The surface this binder covers on the YlbF family regulator from Anaeromyxobacter sp. PSR-1 is helical, with nonpolar side chains set among polar and charged ones.

The target sequence is: MTLSDHADRERVLSSTDRLVEALKSTPAVQRFAEASHRFETDPDVRSIVDALQRFQRVQQSGGMSERELEAARDAQARFRNNGVVQSFIAAQGAVQSLLQEANRVVSETLGLDFAQTGGPAGGGC

The starting design, a 64-residue minibinder, is: MSNHEFLRRLIANPFLRGQGIALAEAELAAIEASPDSPEARRERIEDVRELIEEGRRLEAERRQ

The two are predicted to dock like this:
Amino acid sequence: MTLSDHADRERVLSSTDRLVEALKSTPAVQRFAEASHRFETDPDVRSIVDALQRFQRVQQSGGMSERELEAARDAQARFRNNGVVQSFIAAQGAVQSLLQEANRVVSETLGLDFAQTGGPAGGGC
Amino acid sequence: MSNHEFLRRLIANPFLRGQGIALAEAELAAIEASPDSPEARRERIEDVRELIEEGRRLEAERRQ
């Protein structure tokens, strides 16, 4: 048994609250917060999202006409091409990668004890 | 931005919701394992549990 291995595990478990604090301080999380705000408040984005939600409801009611399908594709293209949306998706992906990296580091620092003894079915990575 | 607000933003986002719930569950487990007094940590536990419940509710709604 090494002092470093035991101390590392105790430090990770005793500082999980500090992990959340550290994550929120990263540039990725700060950009996500900013991009999320713009996504939620931009009137062009709101208009596009409203249209997509209407088309989703029509699709769930059993079918869309050819005209409705074309309009839905146009709204989807507007969504993909909107700069606020693109920034939001990029920021979202960066945070996802950060969280995957944080989970990997915690798992490796604790060794297989944490992942093997208490983890749900391992789906991440 | 507070830790609560950060977790809320993750859980509110459909793409990040699963990872946000997992992170919130890890934080809950750490708080519950703390040797500190139960009263000192009770409000934090309740706040984190509420976020997890909201996240799971949103996941169920999306599946429906």
């Amino acid at each position: 048994m090494t002092l470093s291995d035991h101390a590392d595990r105790e430090r990770v478990l005793s500082s999980t609250d500090r992990l959340v604090e550290a994550l929120k301080s990263t540039p990725a999380v700060q950009r996500f917060a900013e991009a999320s705000h713009r996504f939620e408040t931009d009137p062009d984005v709101r208009s596009i999202v409203d249209a997509l939600q209407r088309f989703q409801r029509v699709q769930q009611s059993g079918g869309m006409s050819e005209r409705e399908l074309e309009a839905a594709r146009d709204a989807q293209a507007r969504f993909r091409n909107n700069g606020v949306v693109q920034s939001f998706i990029a920021a979202q992906g960066a945070v996802q990668s950060l969280l995957q990296e944080a989970n990997r580091v915690v798992s490796e620092t604790l060794g297989l004890d944490f992942a093997q003894t208490g983890g749900p079915a391992g789906g991440g990575c | 931005m507070s830790n609560h607000e950060f977790l809320r933003r993750l859980i509110a986002n459909p793409f990040l919701r699963g990872q946000g719930i997992a992170l919130a569950e890890a934080e809950l487990a750490a708080i519950e394992a703390s040797p500190d007094s139960p009263e000192a940590r009770r409000e934090r536990i309740e706040d984190v549990r509420e976020l997890i419940e909201e996240g799971r509710r949103l996941e169920a709604e999306r599946r429906q």

The binder's first helix lays F6 against the target's V20, L23, K24 and V29. From its second helix, L16 meets the target's F32, Q92, V95 and Q96, and from its third, R44 forms a salt bridge with the target's D17. All structures and outcomes here are model predictions, and none has been checked by experiment. Each mutant is made from the best design so far and compared with it, and every edit refers to a binder residue.

The first mutant, A22→M + A30→L + R44→E, is predicted to bind worse. The binder shifts, its M22 reaches the target's N103, and its L30 touches the target's T16 as alanine did. The salt bridge to the target's D17 is gone, but with three edits at once, none can be singled out as the cause.

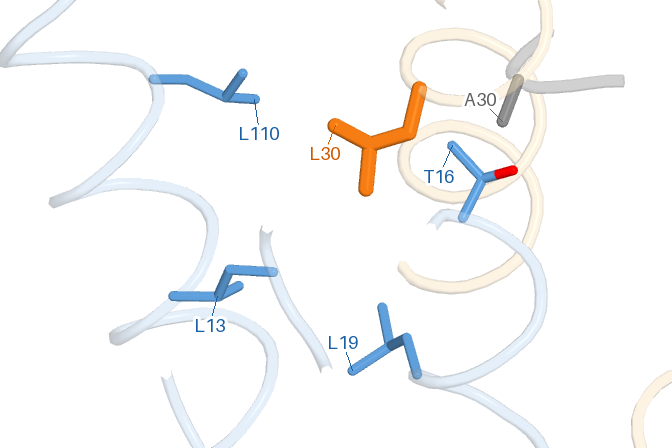
A30→L near the target's L13, T16, L19 and L110, with the old side chain gray, the new one orange and target residues blue. Each close-up shows one of several predicted models, with close polar atoms joined by dashes; the text follows the consensus of the predictions, so the two can differ.

With F6→S + R9→F + R44→A, predicted affinity falls sharply, and the model cannot place the binder reliably. The edits remove an aromatic ring that touched four target residues, an arginine that lay against the target's A33, and the salt bridge. Any of these losses could contribute.

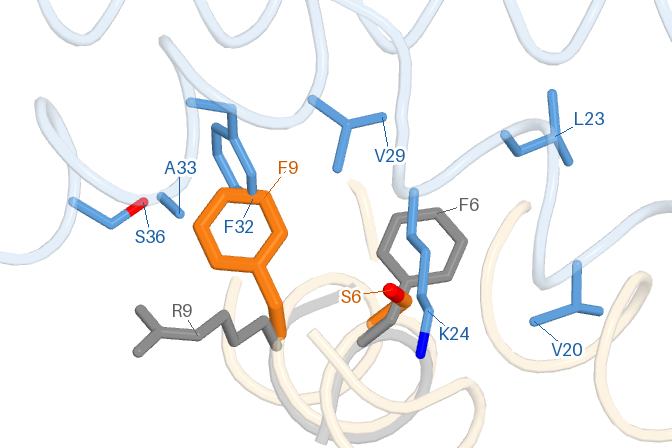
F6→S and R9→F laid onto the earlier pose, near the target's V20, L23, K24, V29, F32, A33 and S36.

F6→M alone comes out far behind in the prediction, again with no dependable pose. Methionine is nonpolar too, so the patch formed by the target's V20, L23, K24 and V29 probably favors the broad, rigid shape of a ring over a flexible chain.

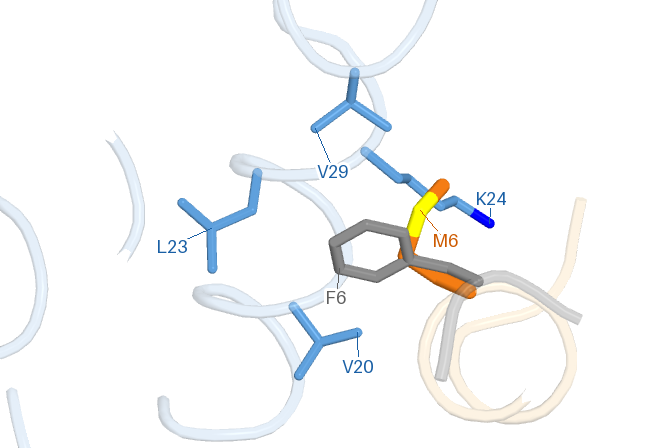
F6→M laid onto the earlier pose, beside the target's V20, L23, K24 and V29.

R44→E by itself is predicted to bind worse, and its placement is uncertain. A negative charge replaces the positive partner of the target's D17, which may be costly in this design, where the binder's E27 already lies near that aspartate.

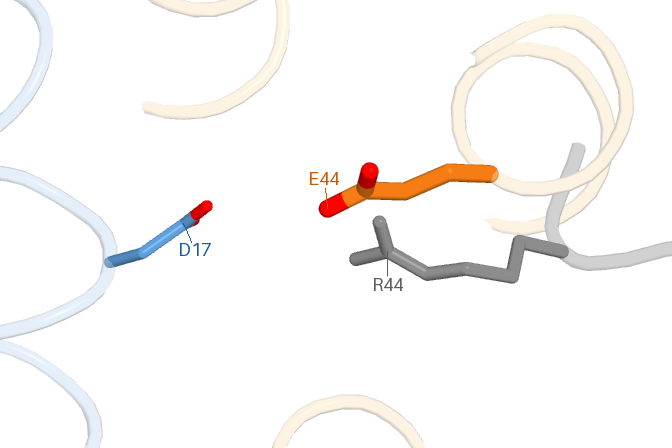
R44→E and the target's D17.

A22→M + E27→I + A30→L comes out ahead in the prediction and becomes the best design so far. On the binder's second helix, I27 replaces a charge that sat close to the like-charged target D17, and joins L30 against the target's T16. M22 gains a contact with the target's N103. The pose shifts, letting the binder's Q19 touch the target's Q100 and hydrogen-bond to N103, while the binder's F6 and N13 lose some packing. Relief of charge repulsion is a plausible benefit, though no mutant tests E27→I alone. All three edits are carried forward.

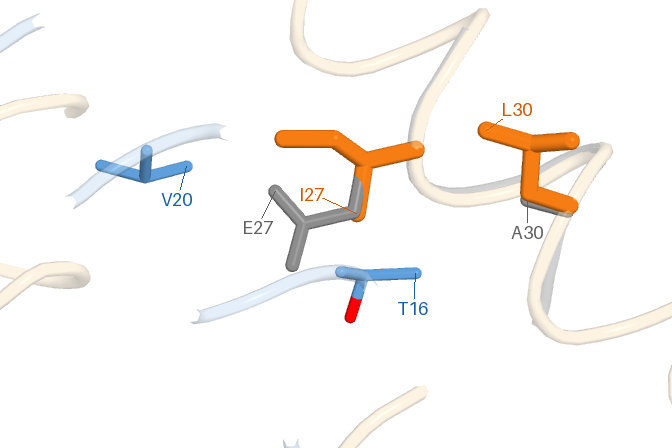
E27→I and A30→L near the target's T16 and V20, with the old binder laid onto the new pose.

N13→D leaves predicted affinity about the same and is not kept. Both side chains hydrogen-bond from the binder's loop to the target's Q92, which suggests that the added charge matters little while that bond survives.

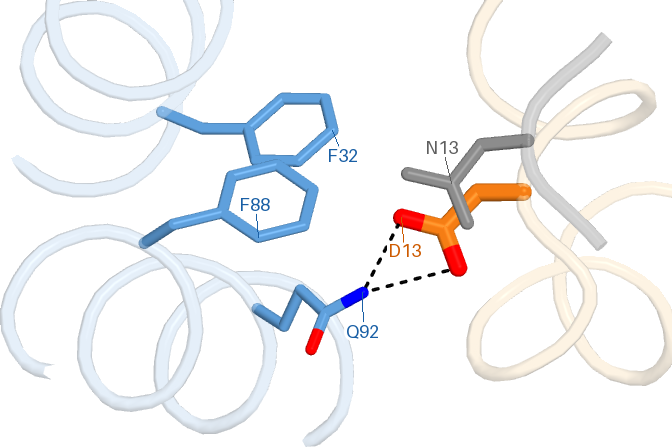
N13→D among the target's F32, F88 and Q92.

Predicted affinity falls with L30→Y. Leucine touches the target's T16, and tyrosine extends to V12 and L110 as well. More contact is not automatically better: the larger ring and its hydroxyl may suit this mostly nonpolar spot less well.

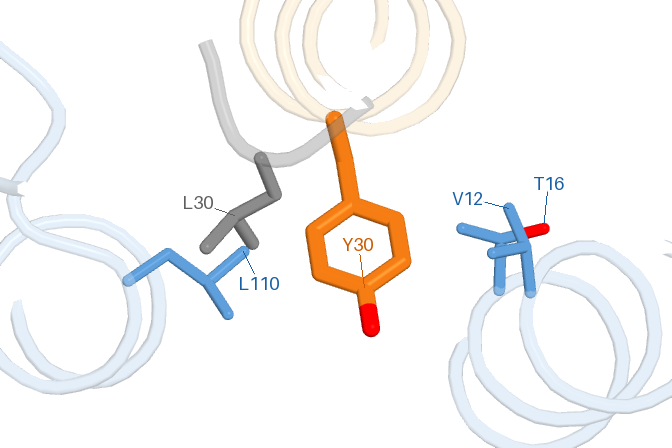
L30→Y beside the target's V12, T16 and L110.

R9→K makes no clear difference to the prediction and is set aside. The pose moves, but neither the arginine, in the best design so far, nor the lysine holds a lasting contact with the target, and the positive charge is preserved.

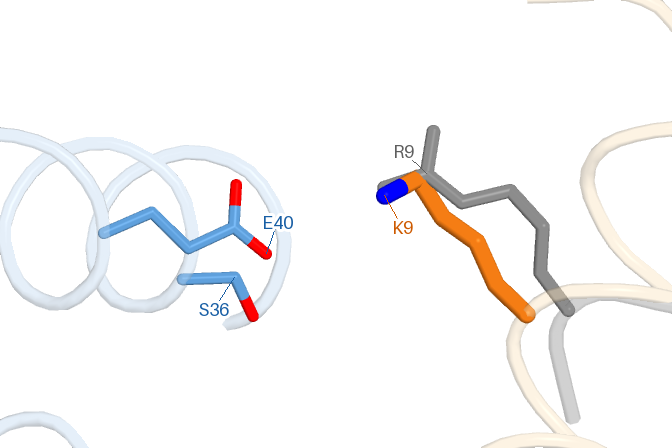
R9→K near the target's S36 and E40.

R44→E, now made on the design carrying M22, I27 and L30, is predicted to bind better and is kept. Arginine had a hydrogen bond to the target's T16 and a salt bridge to D17, whereas glutamate puts a like charge near D17. Elsewhere, the binder's F6 regains its contact with the target's L23. The contacts at position 44 do not explain the gain, although the earlier removal of the binder's E27 may make a negative charge easier to accept. An edit's effect can reverse when its surroundings change.

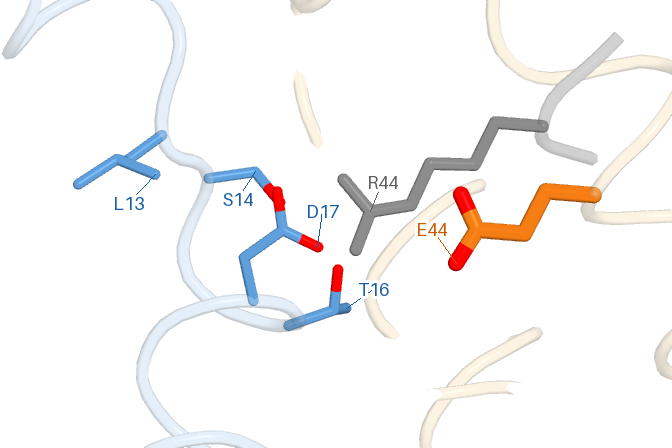
R44→E near the target's L13, S14, T16 and D17.

L16→F is predicted to bind much worse. The ring keeps leucine's contacts with the target's F32, Q92, V95 and Q96 and adds L99, but the binder's N13 loses its hydrogen bond to the target's Q92. The likely reading is that leucine already fills this space and extra bulk disturbs the neighboring loop.

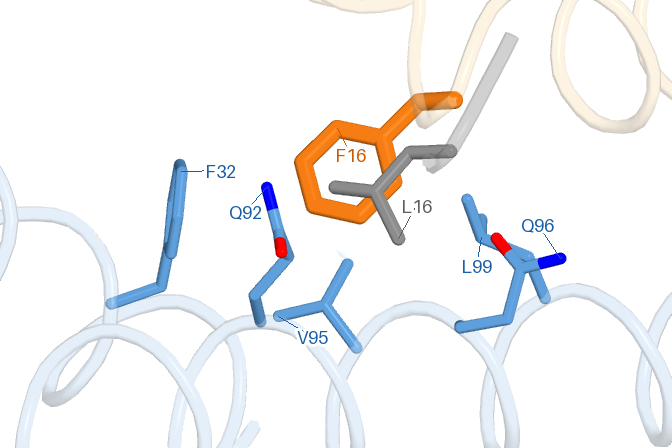
L16→F among the target's F32, Q92, V95, Q96 and L99.

F6→Q + F15→Y + L30→Y falls far behind in the prediction, with no trustworthy pose. Before the edits, the binder's F6 covered its four-residue patch, F15 lay on the target's Q92, and L30 touched the target's T16, V106 and L110. Changes at positions 6 and 30 have each been unfavorable alone, so this says little about F15→Y.

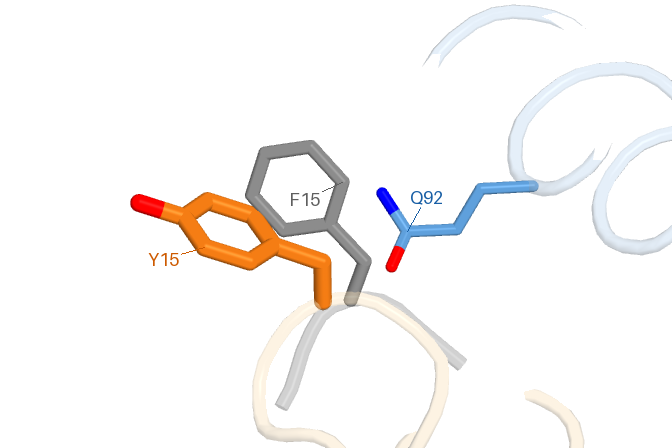
F15→Y laid onto the earlier pose, next to the target's Q92.

Predicted affinity drops steeply with L23→H. The binder's leucine rested on the target's own L23, while histidine meets the target's L99 and hydrogen-bonds to N103. The binder shifts, and its F6 loses the target's V20, L23 and K24. A polar ring here seems to upset the nonpolar packing nearby, and a new contact between the binder's A26 and the target's F114 does not make up for it.

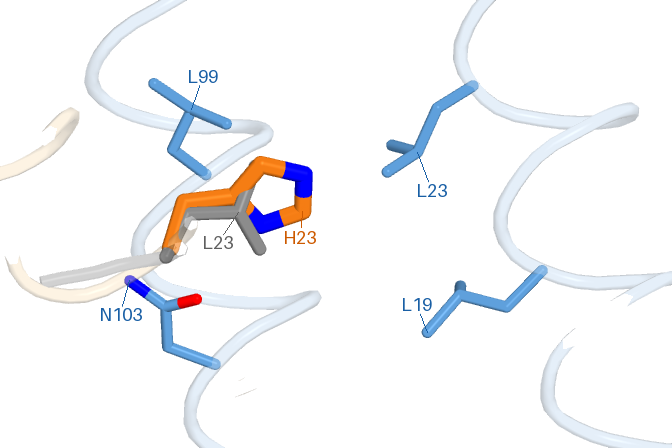
L23→H among the target's L19, L23, L99 and N103.

A29→V comes out roughly level in the prediction, so alanine stays. Alanine only grazes the target's L110, and valine settles against both L110 and L112. The extra contact brings no clear predicted benefit.

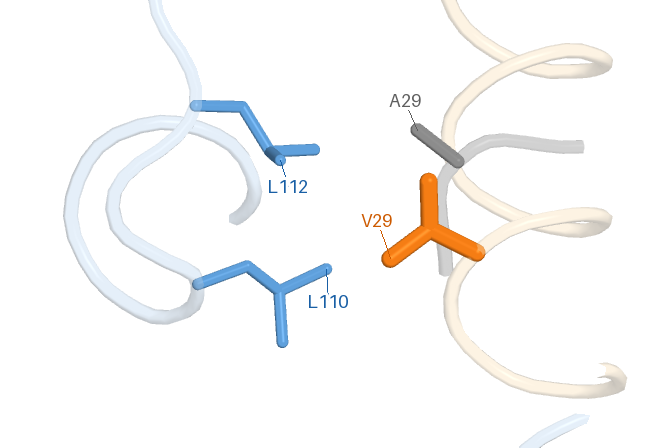
A29→V beside the target's L110 and L112.

Q19→L is predicted to bind far worse, and the model finds no convincing placement. The binder's glutamine lies along the target's L99 and Q100 and hydrogen-bonds to N103. Leucine is similar in size but has no polar group for that side-chain bond.

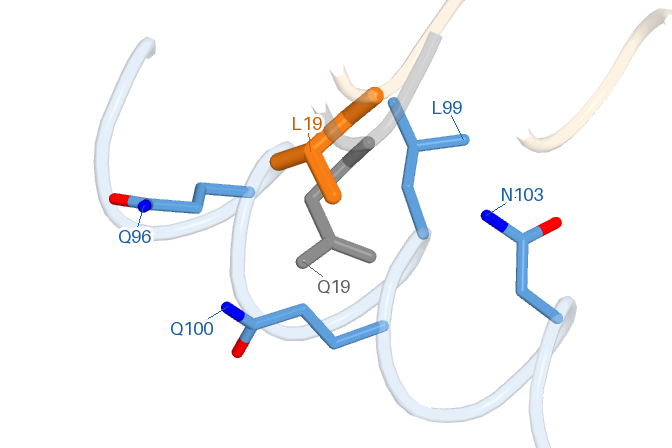
Q19→L near the target's Q96, L99, Q100 and N103.

Q19→R also lowers predicted affinity greatly. Arginine retains the packing on the target's L99 and Q100 and the hydrogen bond to N103 that involves backbone, but loses the other one. Polarity alone seems insufficient, and glutamine's length and amide geometry probably matter.

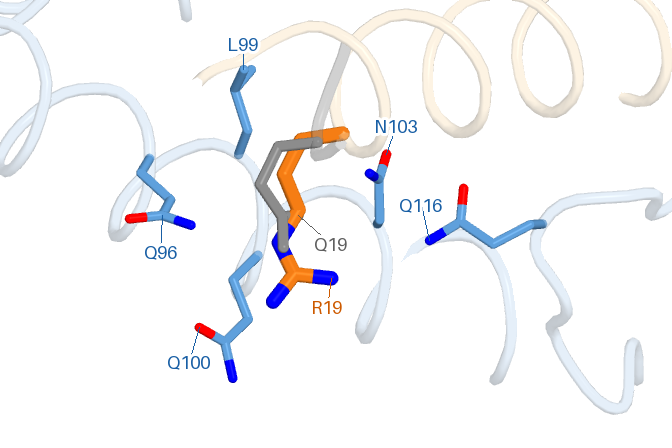
Q19→R near the target's Q96, L99, Q100, N103 and Q116.

With Q19→W, the mutant comes out far behind in the prediction and has no reliable pose. The bulky ring is unlikely to reproduce the amide's bond to the target's N103, an explanation that fits leucine and arginine too.

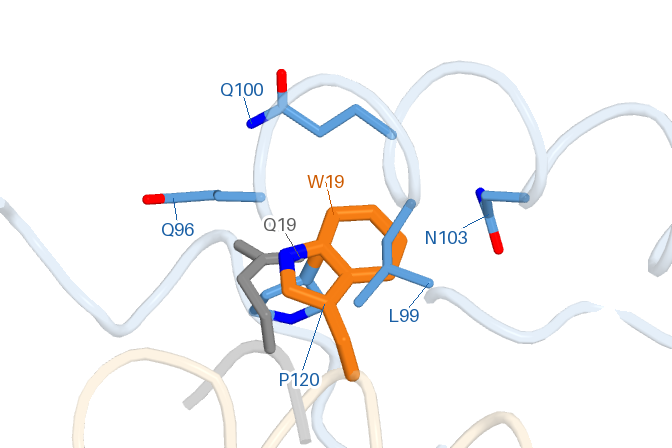
Q19→W near the target's Q96, L99, Q100, N103 and P120.

F6→M, repeated on the best design so far, is predicted to bind much worse. As before, giving up the ring on the target's V20, L23, K24 and V29 leaves the binder's position unresolved. The edits gained elsewhere have apparently not made this ring dispensable.

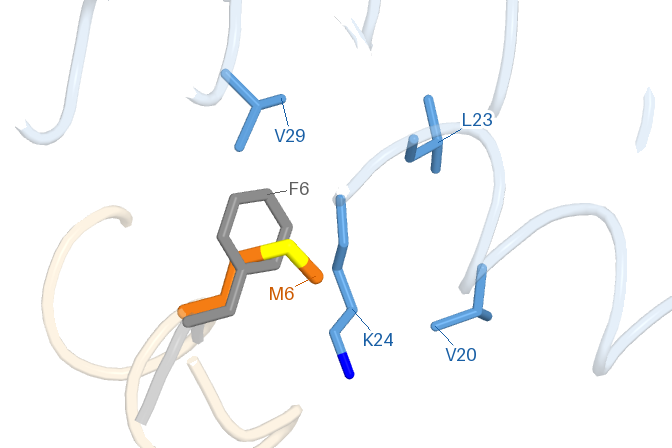
F6→M laid onto the earlier pose, by the target's V20, L23, K24 and V29.

Predicted affinity rises with G20→A, and the edit is kept. Glycine had no stable contact, and alanine only brushes the target's L99. So light a touch explains little, but alanine favors helices more than glycine does and may steady the binder's second helix right beside Q19.

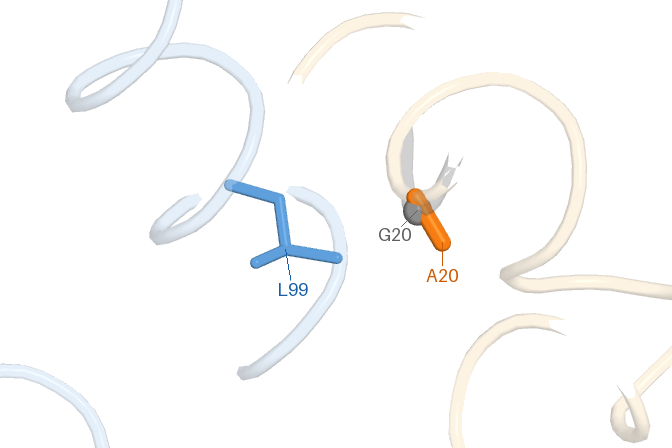
G20→A and the target's L99.

The best design overall carries G20→A + A22→M + E27→I + A30→L + R44→E. It is predicted to bind far better than the starting design, and its interface is modelled with confidence.

Its sequence is: MSNHEFLRRLIANPFLRGQAIMLAEAILALIEASPDSPEARREEIEDVRELIEEGRRLEAERRQ

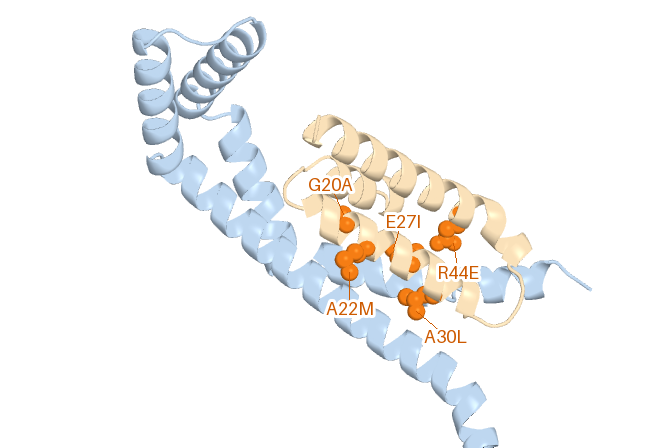
The whole final complex, with the target pale blue, the binder pale orange and the side chains that differ from the start as orange spheres.

For this target, the predictions favor a binder built around four side chains: a phenylalanine at position 6 on the target's V20, L23, K24 and V29; a leucine at 16 against the target's F32, Q92, V95 and Q96; a glutamine at 19 bonding to the target's N103; and a leucine at 23 on the target's L23. They also favor alanine over glycine at binder position 20 and, as a group, methionine at 22, isoleucine at 27 and leucine at 30. The binder's positions 9, 13 and 29 tolerate the conservative edits tried, and glutamate at 44 is favored only once that group is in place. The changes to avoid are losing the ring at 6 or the amide at 19, putting a polar ring at 23, and enlarging 16 or 30 to an aromatic side chain, even when it touches more of the target.